# A nanobody against a tick barrier-to-autointegration factor-like protein

A tyrosine on one of the target's helices marks this binding site, its ring offering a flat surface to neighbouring side chains. The target is the barrier-to-autointegration factor-like protein of Amblyomma, and the binder is a nanobody. Every structure here, and every gain, loss or lack of change, is estimated by computation rather than measured.

Target sequence: MWRGAGGSNGSERHHSLGAVAERGSSRSHRVPCKYPCLEKPAMSTTSEKHRNFVSEPMGDKDVTDIAGIDGDLGTRMKDKGFDKAYIVVGKFLVTGRNRDEFIPWLKDVGGANDEQAEACFQCLNEYCREFC

Starting nanobody: QVQLVESGGGSVQAGGSLRLSCAASGSLSNVFMMAWFRQAPGKGREGVAVILKNGLKLDAVKGRFTISQDNAKNTLYLQMNSLKPEDTAMYYCAAFAYYSSSGSSYNTGIDSYWGQGTQVTVSS

Residues are numbered sequentially along each chain, not by an antibody scheme. The tyrosine is the target's Y86, met at the start by the binder's F32 and K53. Each variant is built on, and compared with, the best design so far.

## The helix from Y86 to V94

F96Y, in the binder's CDR3, is predicted to be neutral. Both rings rest against the target's L93, although the pose shifts. The added hydroxyl seems to offer nothing to this nonpolar contact, so F96 stays.

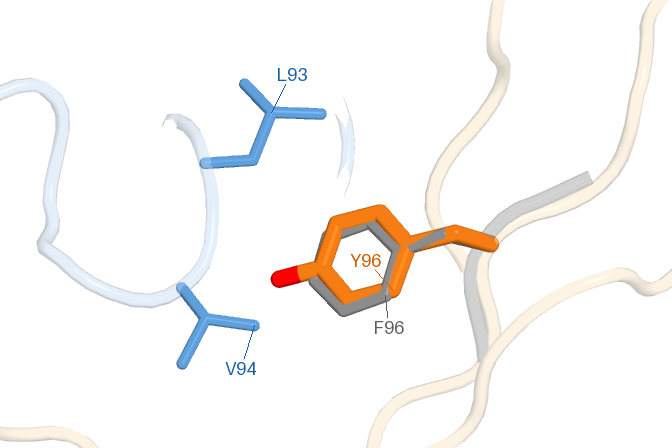
F96Y beside the target's L93 and V94, with the old side chain gray, the new one orange and target residues blue. Dashes in these pictures mark polar contacts in a single prediction; the text follows the consensus of the predictions, so the two can differ.

With L58T in CDR2, the modelled interface deteriorates. The leucine lies against the target's F82 and K91, whereas the threonine variant cannot be placed reliably. A shorter, more polar side chain probably covers the ring and the lysine's hydrocarbon stem less well.

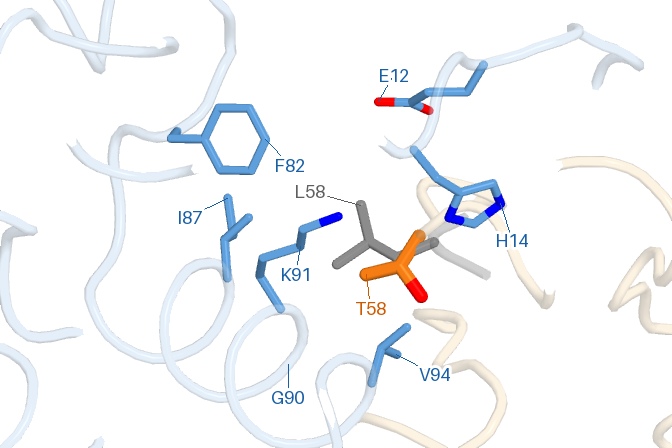
L58T near the target's F82, G90 and K91.

Pairing K53W in CDR2 with G109Y in CDR3 is predicted to be deleterious. The binder's K53 lies along the target's W2 and Y86, while its G109 only grazes P57 and F131. With both replaced, the binding position becomes uncertain. Either large ring could crowd the interface, and their effects cannot be separated.

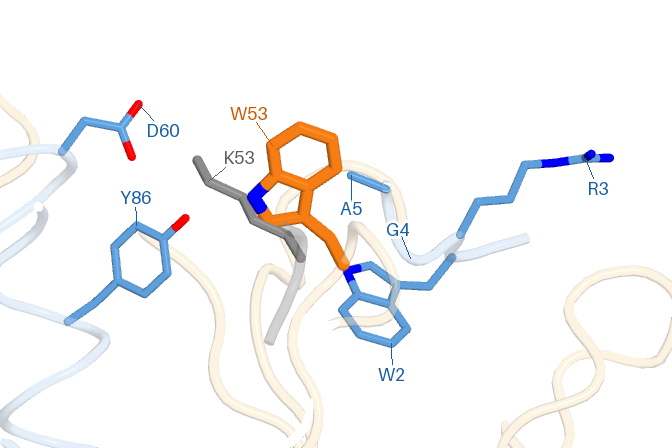
K53W near the target's W2, D60 and Y86.

## CDR3 and CDR1 at the target's two ends

The CDR3 edit Y99T improves the modelled interface. Neither tyrosine nor threonine holds a steady contact here, but the pose shifts. The binder's M34 gains the target's W2, N107 gains F131 and I110 gains C132, while F37 loses L93. The benefit appears indirect, perhaps because a smaller side chain lets the loop settle differently. T99 is carried forward.

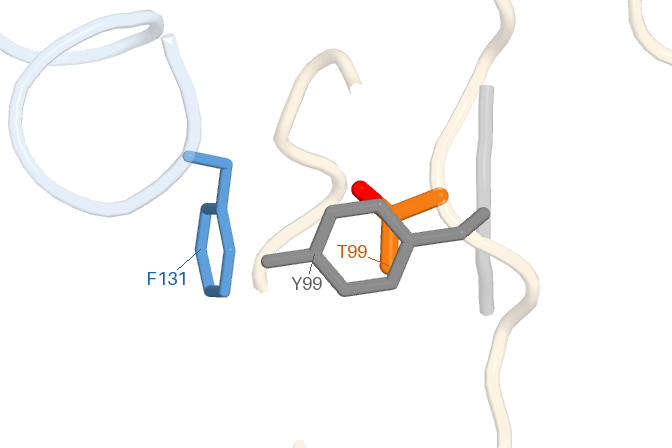
Y99T with the target's F131.

L28T, in CDR1, is predicted to be strongly deleterious. In the best design so far, this leucine sits against the target's W2, and with threonine no dependable arrangement emerges. A broad tryptophan ring plausibly needs the longer, fully nonpolar partner.

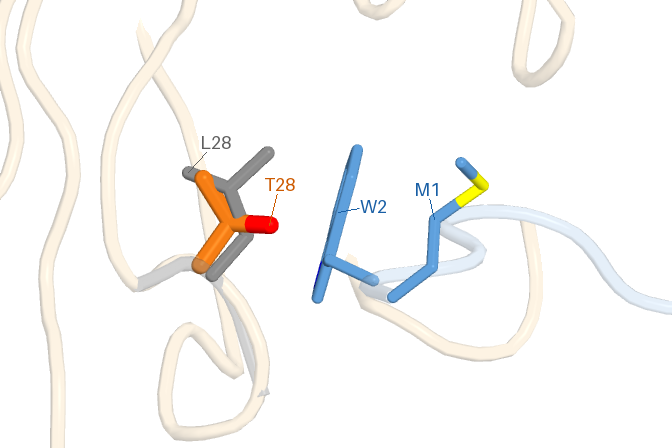
L28T beside the target's M1 and W2.

## CDR2 and its surroundings

The modelled interface deteriorates when N54D in CDR2 is combined with F96V in CDR3. The binder's N54 brushes the target's D83, Y86 and I87, and its F96 covers L93. The variant has no reliable placement. It brings a negative charge near D83 and removes a ring from L93, and either could be responsible.

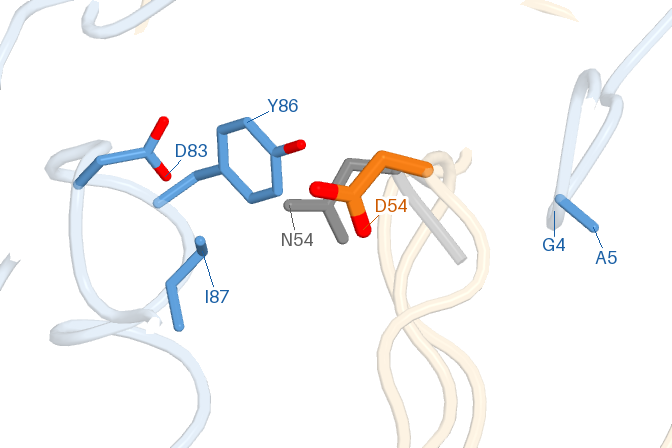
N54D near the target's D83, Y86 and I87.

N54L is predicted to be highly deleterious. The asparagine's light contacts with the target's D83, Y86 and I87 give way to an uncertain pose. Leucine might seem a match for the latter two, but it cannot hydrogen-bond through its side chain and may fit this partly polar edge poorly.

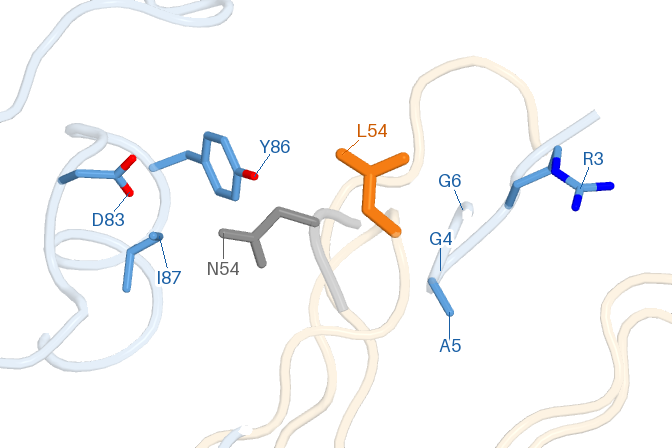
N54L beside the target's D83, Y86 and I87.

Nearby, L52Q makes the modelled interface deteriorate sharply. The binder's leucine nestles against the target's Y86 and I87, and the glutamine variant finds no convincing position. Burying an amide on this hydrophobic patch would probably cost it hydrogen bonds to water with little in return.

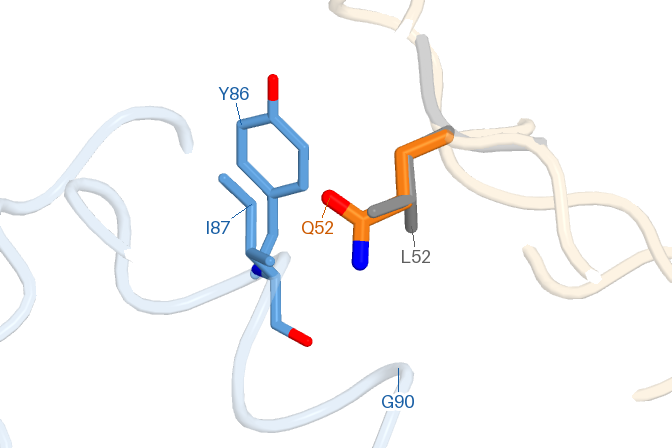
L52Q with the target's Y86, I87 and G90.

On its own, N54D is predicted to be strongly deleterious. The slight contacts with the target's D83, Y86 and I87 again give way to an unreliable placement, so this edit does harm without F96V, though why the pair suffers less is unexplained. Repulsion from D83 could account for aspartate but not for leucine. Together they suggest a need for a small, neutral, polar residue, possibly to maintain the loop's shape.

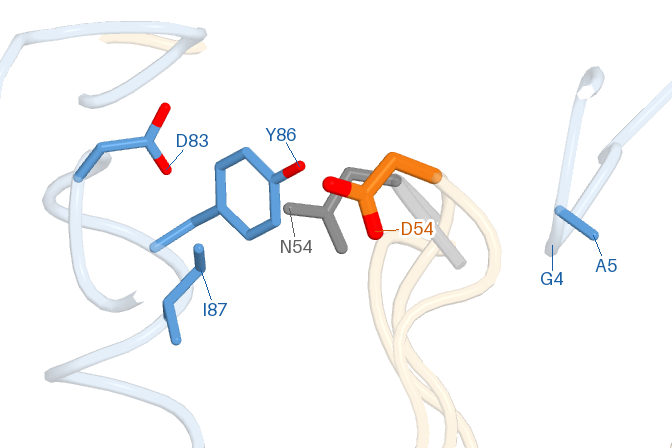
N54D alone, near the target's D83, Y86 and I87.

D59N, also in CDR2, is predicted to be beneficial. The aspartate has no persistent target partner, while the asparagine comes just within reach of the target's N9 and E12. Removing a negative charge near E12 may help. However, the pose also shifts, and the binder's N107 and I110 lose F131 and C132 respectively, so the contacts explain the gain only weakly. N59 joins T99 in the best design so far.

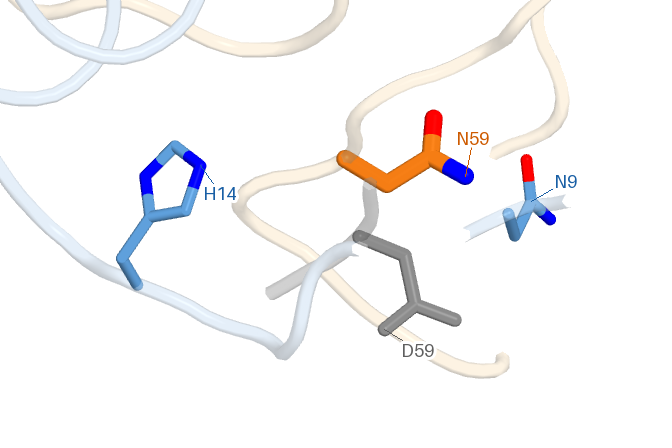
D59N near the target's N9 and H14.

Combining K53R with the reversal N59D causes a large deterioration of the modelled interface. By now the binder's K53 forms a salt bridge with the target's D60 while lying against Y86, and its N59 skims N9 and E12. The variant cannot be positioned with confidence. It both reshapes the salt-bridging residue and undoes a favourable edit, leaving the cause ambiguous.

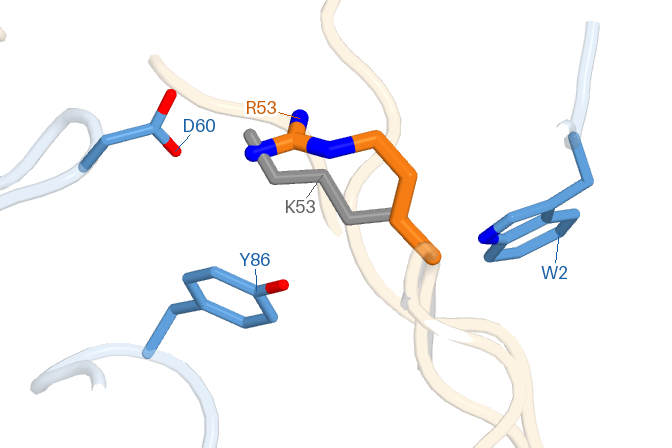
K53R with the target's W2, D60 and Y86.

M34T in CDR1 together with N59R is predicted to be very deleterious. The binder's M34 leans on the target's W2, and its N59 lies at the fringe of N9 and E12. No trustworthy pose remains after the edits. Threonine may fall short of the tryptophan, or arginine may be too bulky despite a charge that complements E12.

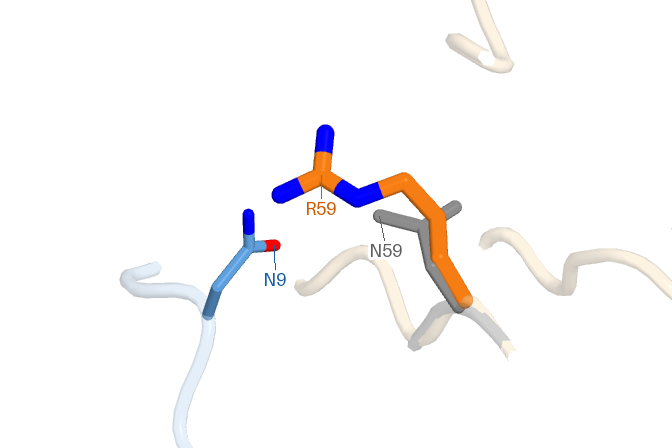
N59R beside the target's N9.

With K53H and the CDR3 edit Y113V, the modelled interface deteriorates markedly. The binder's K53 engages the target's D60 and Y86, Y113 has no lasting target contact, and the variant's placement is uncertain. Histidine is shorter than lysine and mostly uncharged, so a lost salt bridge is plausible. Y113 could still matter by supporting its own loop.

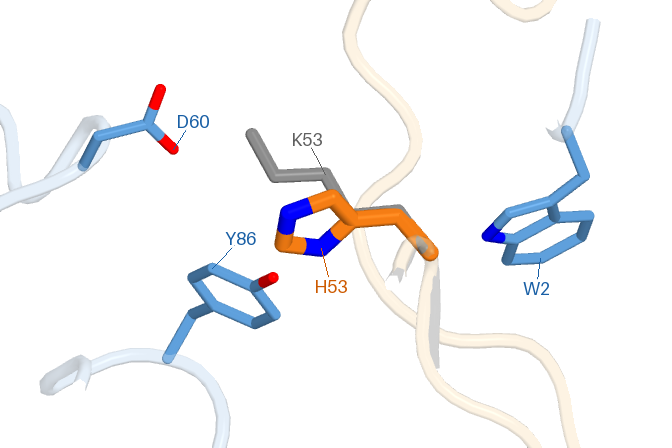
K53H near the target's W2, D60 and Y86.

K53R alone is predicted to be strongly deleterious. Lysine reaches the target's D60 alongside Y86, but arginine yields no reliable pose despite keeping the charge. Shape therefore seems to matter too, and a slim, flexible chain may fit where a broad guanidinium group does not. The tryptophan and histidine variants agree with this reading, though each carries a second edit.

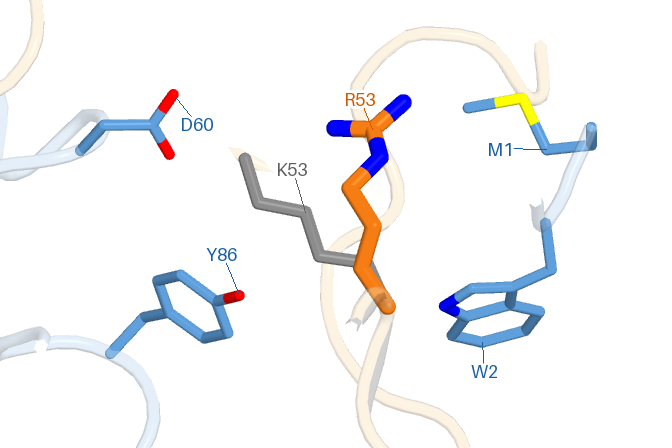
K53R alone, with the target's M1, W2, D60 and Y86.

## The M58 loop and the C-terminal helix

Two CDR3 edits, Y98W and I110D, together improve the modelled interface greatly. The binder's Y98 contacts the target's M58 and G59 and hydrogen-bonds to the G59 backbone. Tryptophan gives up that bond but extends its cover to D60 and Y86. The binder's I110 simply rests on the target's Y127, whereas aspartate hydrogen-bonds to both Y127 and the M58 backbone and lies against Y127 and F131.

The pose shifts as well: the binder's F37 regains the target's L93, V50 and L58 gain G90, and L58 leaves F82. A broader ring and well-placed hydrogen-bond acceptors could both contribute, so neither edit takes sole credit. Both are carried forward.

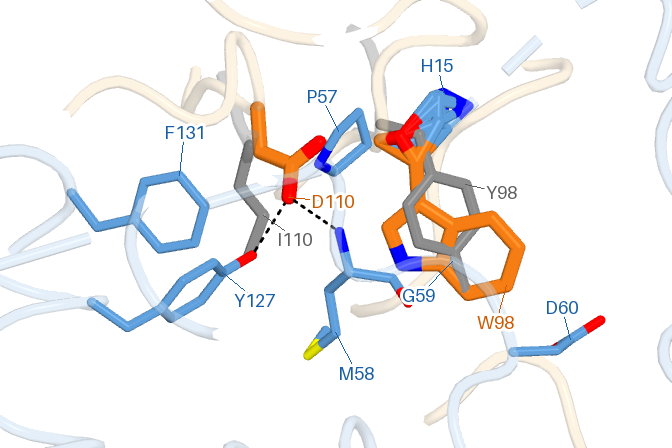
Y98W and I110D with the target's M58, G59, D60, Y127 and F131.

G55V in CDR2 plus T108S in CDR3 is predicted to be severely deleterious. The binder's G55 only just meets the target's G6, while its T108 fits against V54, S55, E56 and Y127. The variant does not settle into a credible pose. Valine may strain a backbone shape that glycine allows, or serine may miss the methyl group that helps threonine fill its niche.

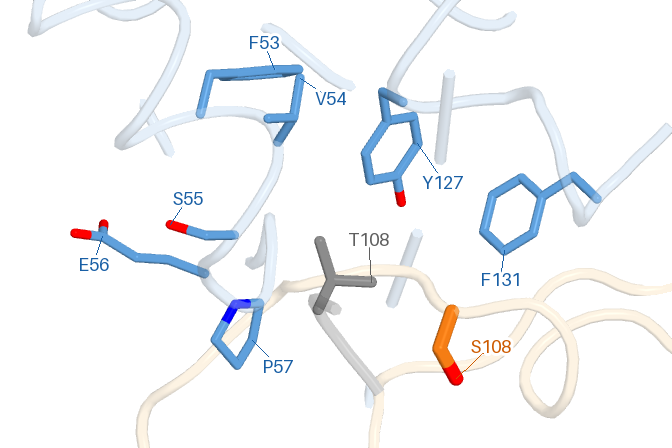
T108S near the target's V54, S55, E56 and Y127.

Under D110A, the modelled interface deteriorates substantially. The aspartate's hydrogen bonds to the target's M58 backbone and Y127 disappear, as does its contact with F131, and alanine finds no steady partner. As the pose shifts, the binder's N54 loses Y86, F96 loses L93 and T108 loses V54. This suggests that D110 anchors the wider arrangement, although it does not reveal how much W98 adds.

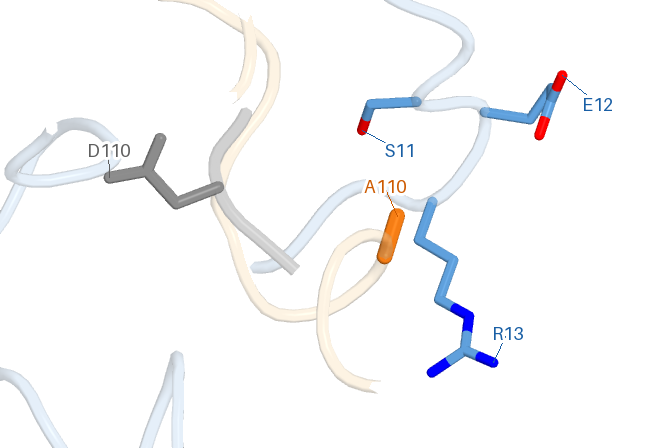
D110A with the target's S11, E12 and R13.

## What this target wants from a binder

The best design overall carries D59N, Y98W, Y99T and I110D. It is predicted to be far better than the start, and its interface is modelled with confidence.

Final nanobody: QVQLVESGGGSVQAGGSLRLSCAASGSLSNVFMMAWFRQAPGKGREGVAVILKNGLKLNAVKGRFTISQDNAKNTLYLQMNSLKPEDTAMYYCAAFAWTSSSGSSYNTGDDSYWGQGTQVTVSS

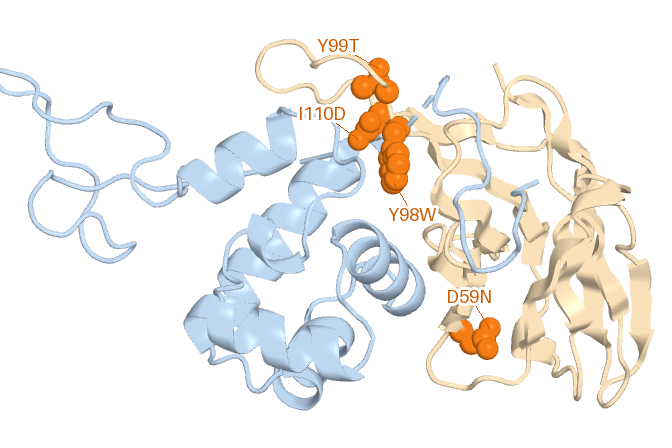
The final complex, with the target pale blue, the binder pale orange and side chains that differ from the start as orange spheres.

The predictions favor nonpolar cover along the target's helix from Y86 to V94, with the binder's L52 on Y86 and I87, L58 on G90, K91 and V94, and an aromatic residue at binder position 96 on L93. The target's W2 is met by the binder's V31 and M34.

Around the target's M58 loop and C-terminal helix, they favor mixed chemistry. The binder's K53 pairs with D60, and its D110 accepts hydrogen bonds from the M58 backbone and Y127. Its W98 spans the loop and Y86, and its T108 sits by V54, though neither is tested alone. At the periphery, the predictions prefer neutral asparagines at binder positions 54 and 59, and threonine over tyrosine at 99.

The edits to avoid, on these predictions, are polar replacements for the binder's leucines at 28, 52 and 58, aspartate or leucine at 54, alanine at 110, and even the seemingly conservative arginine at 53.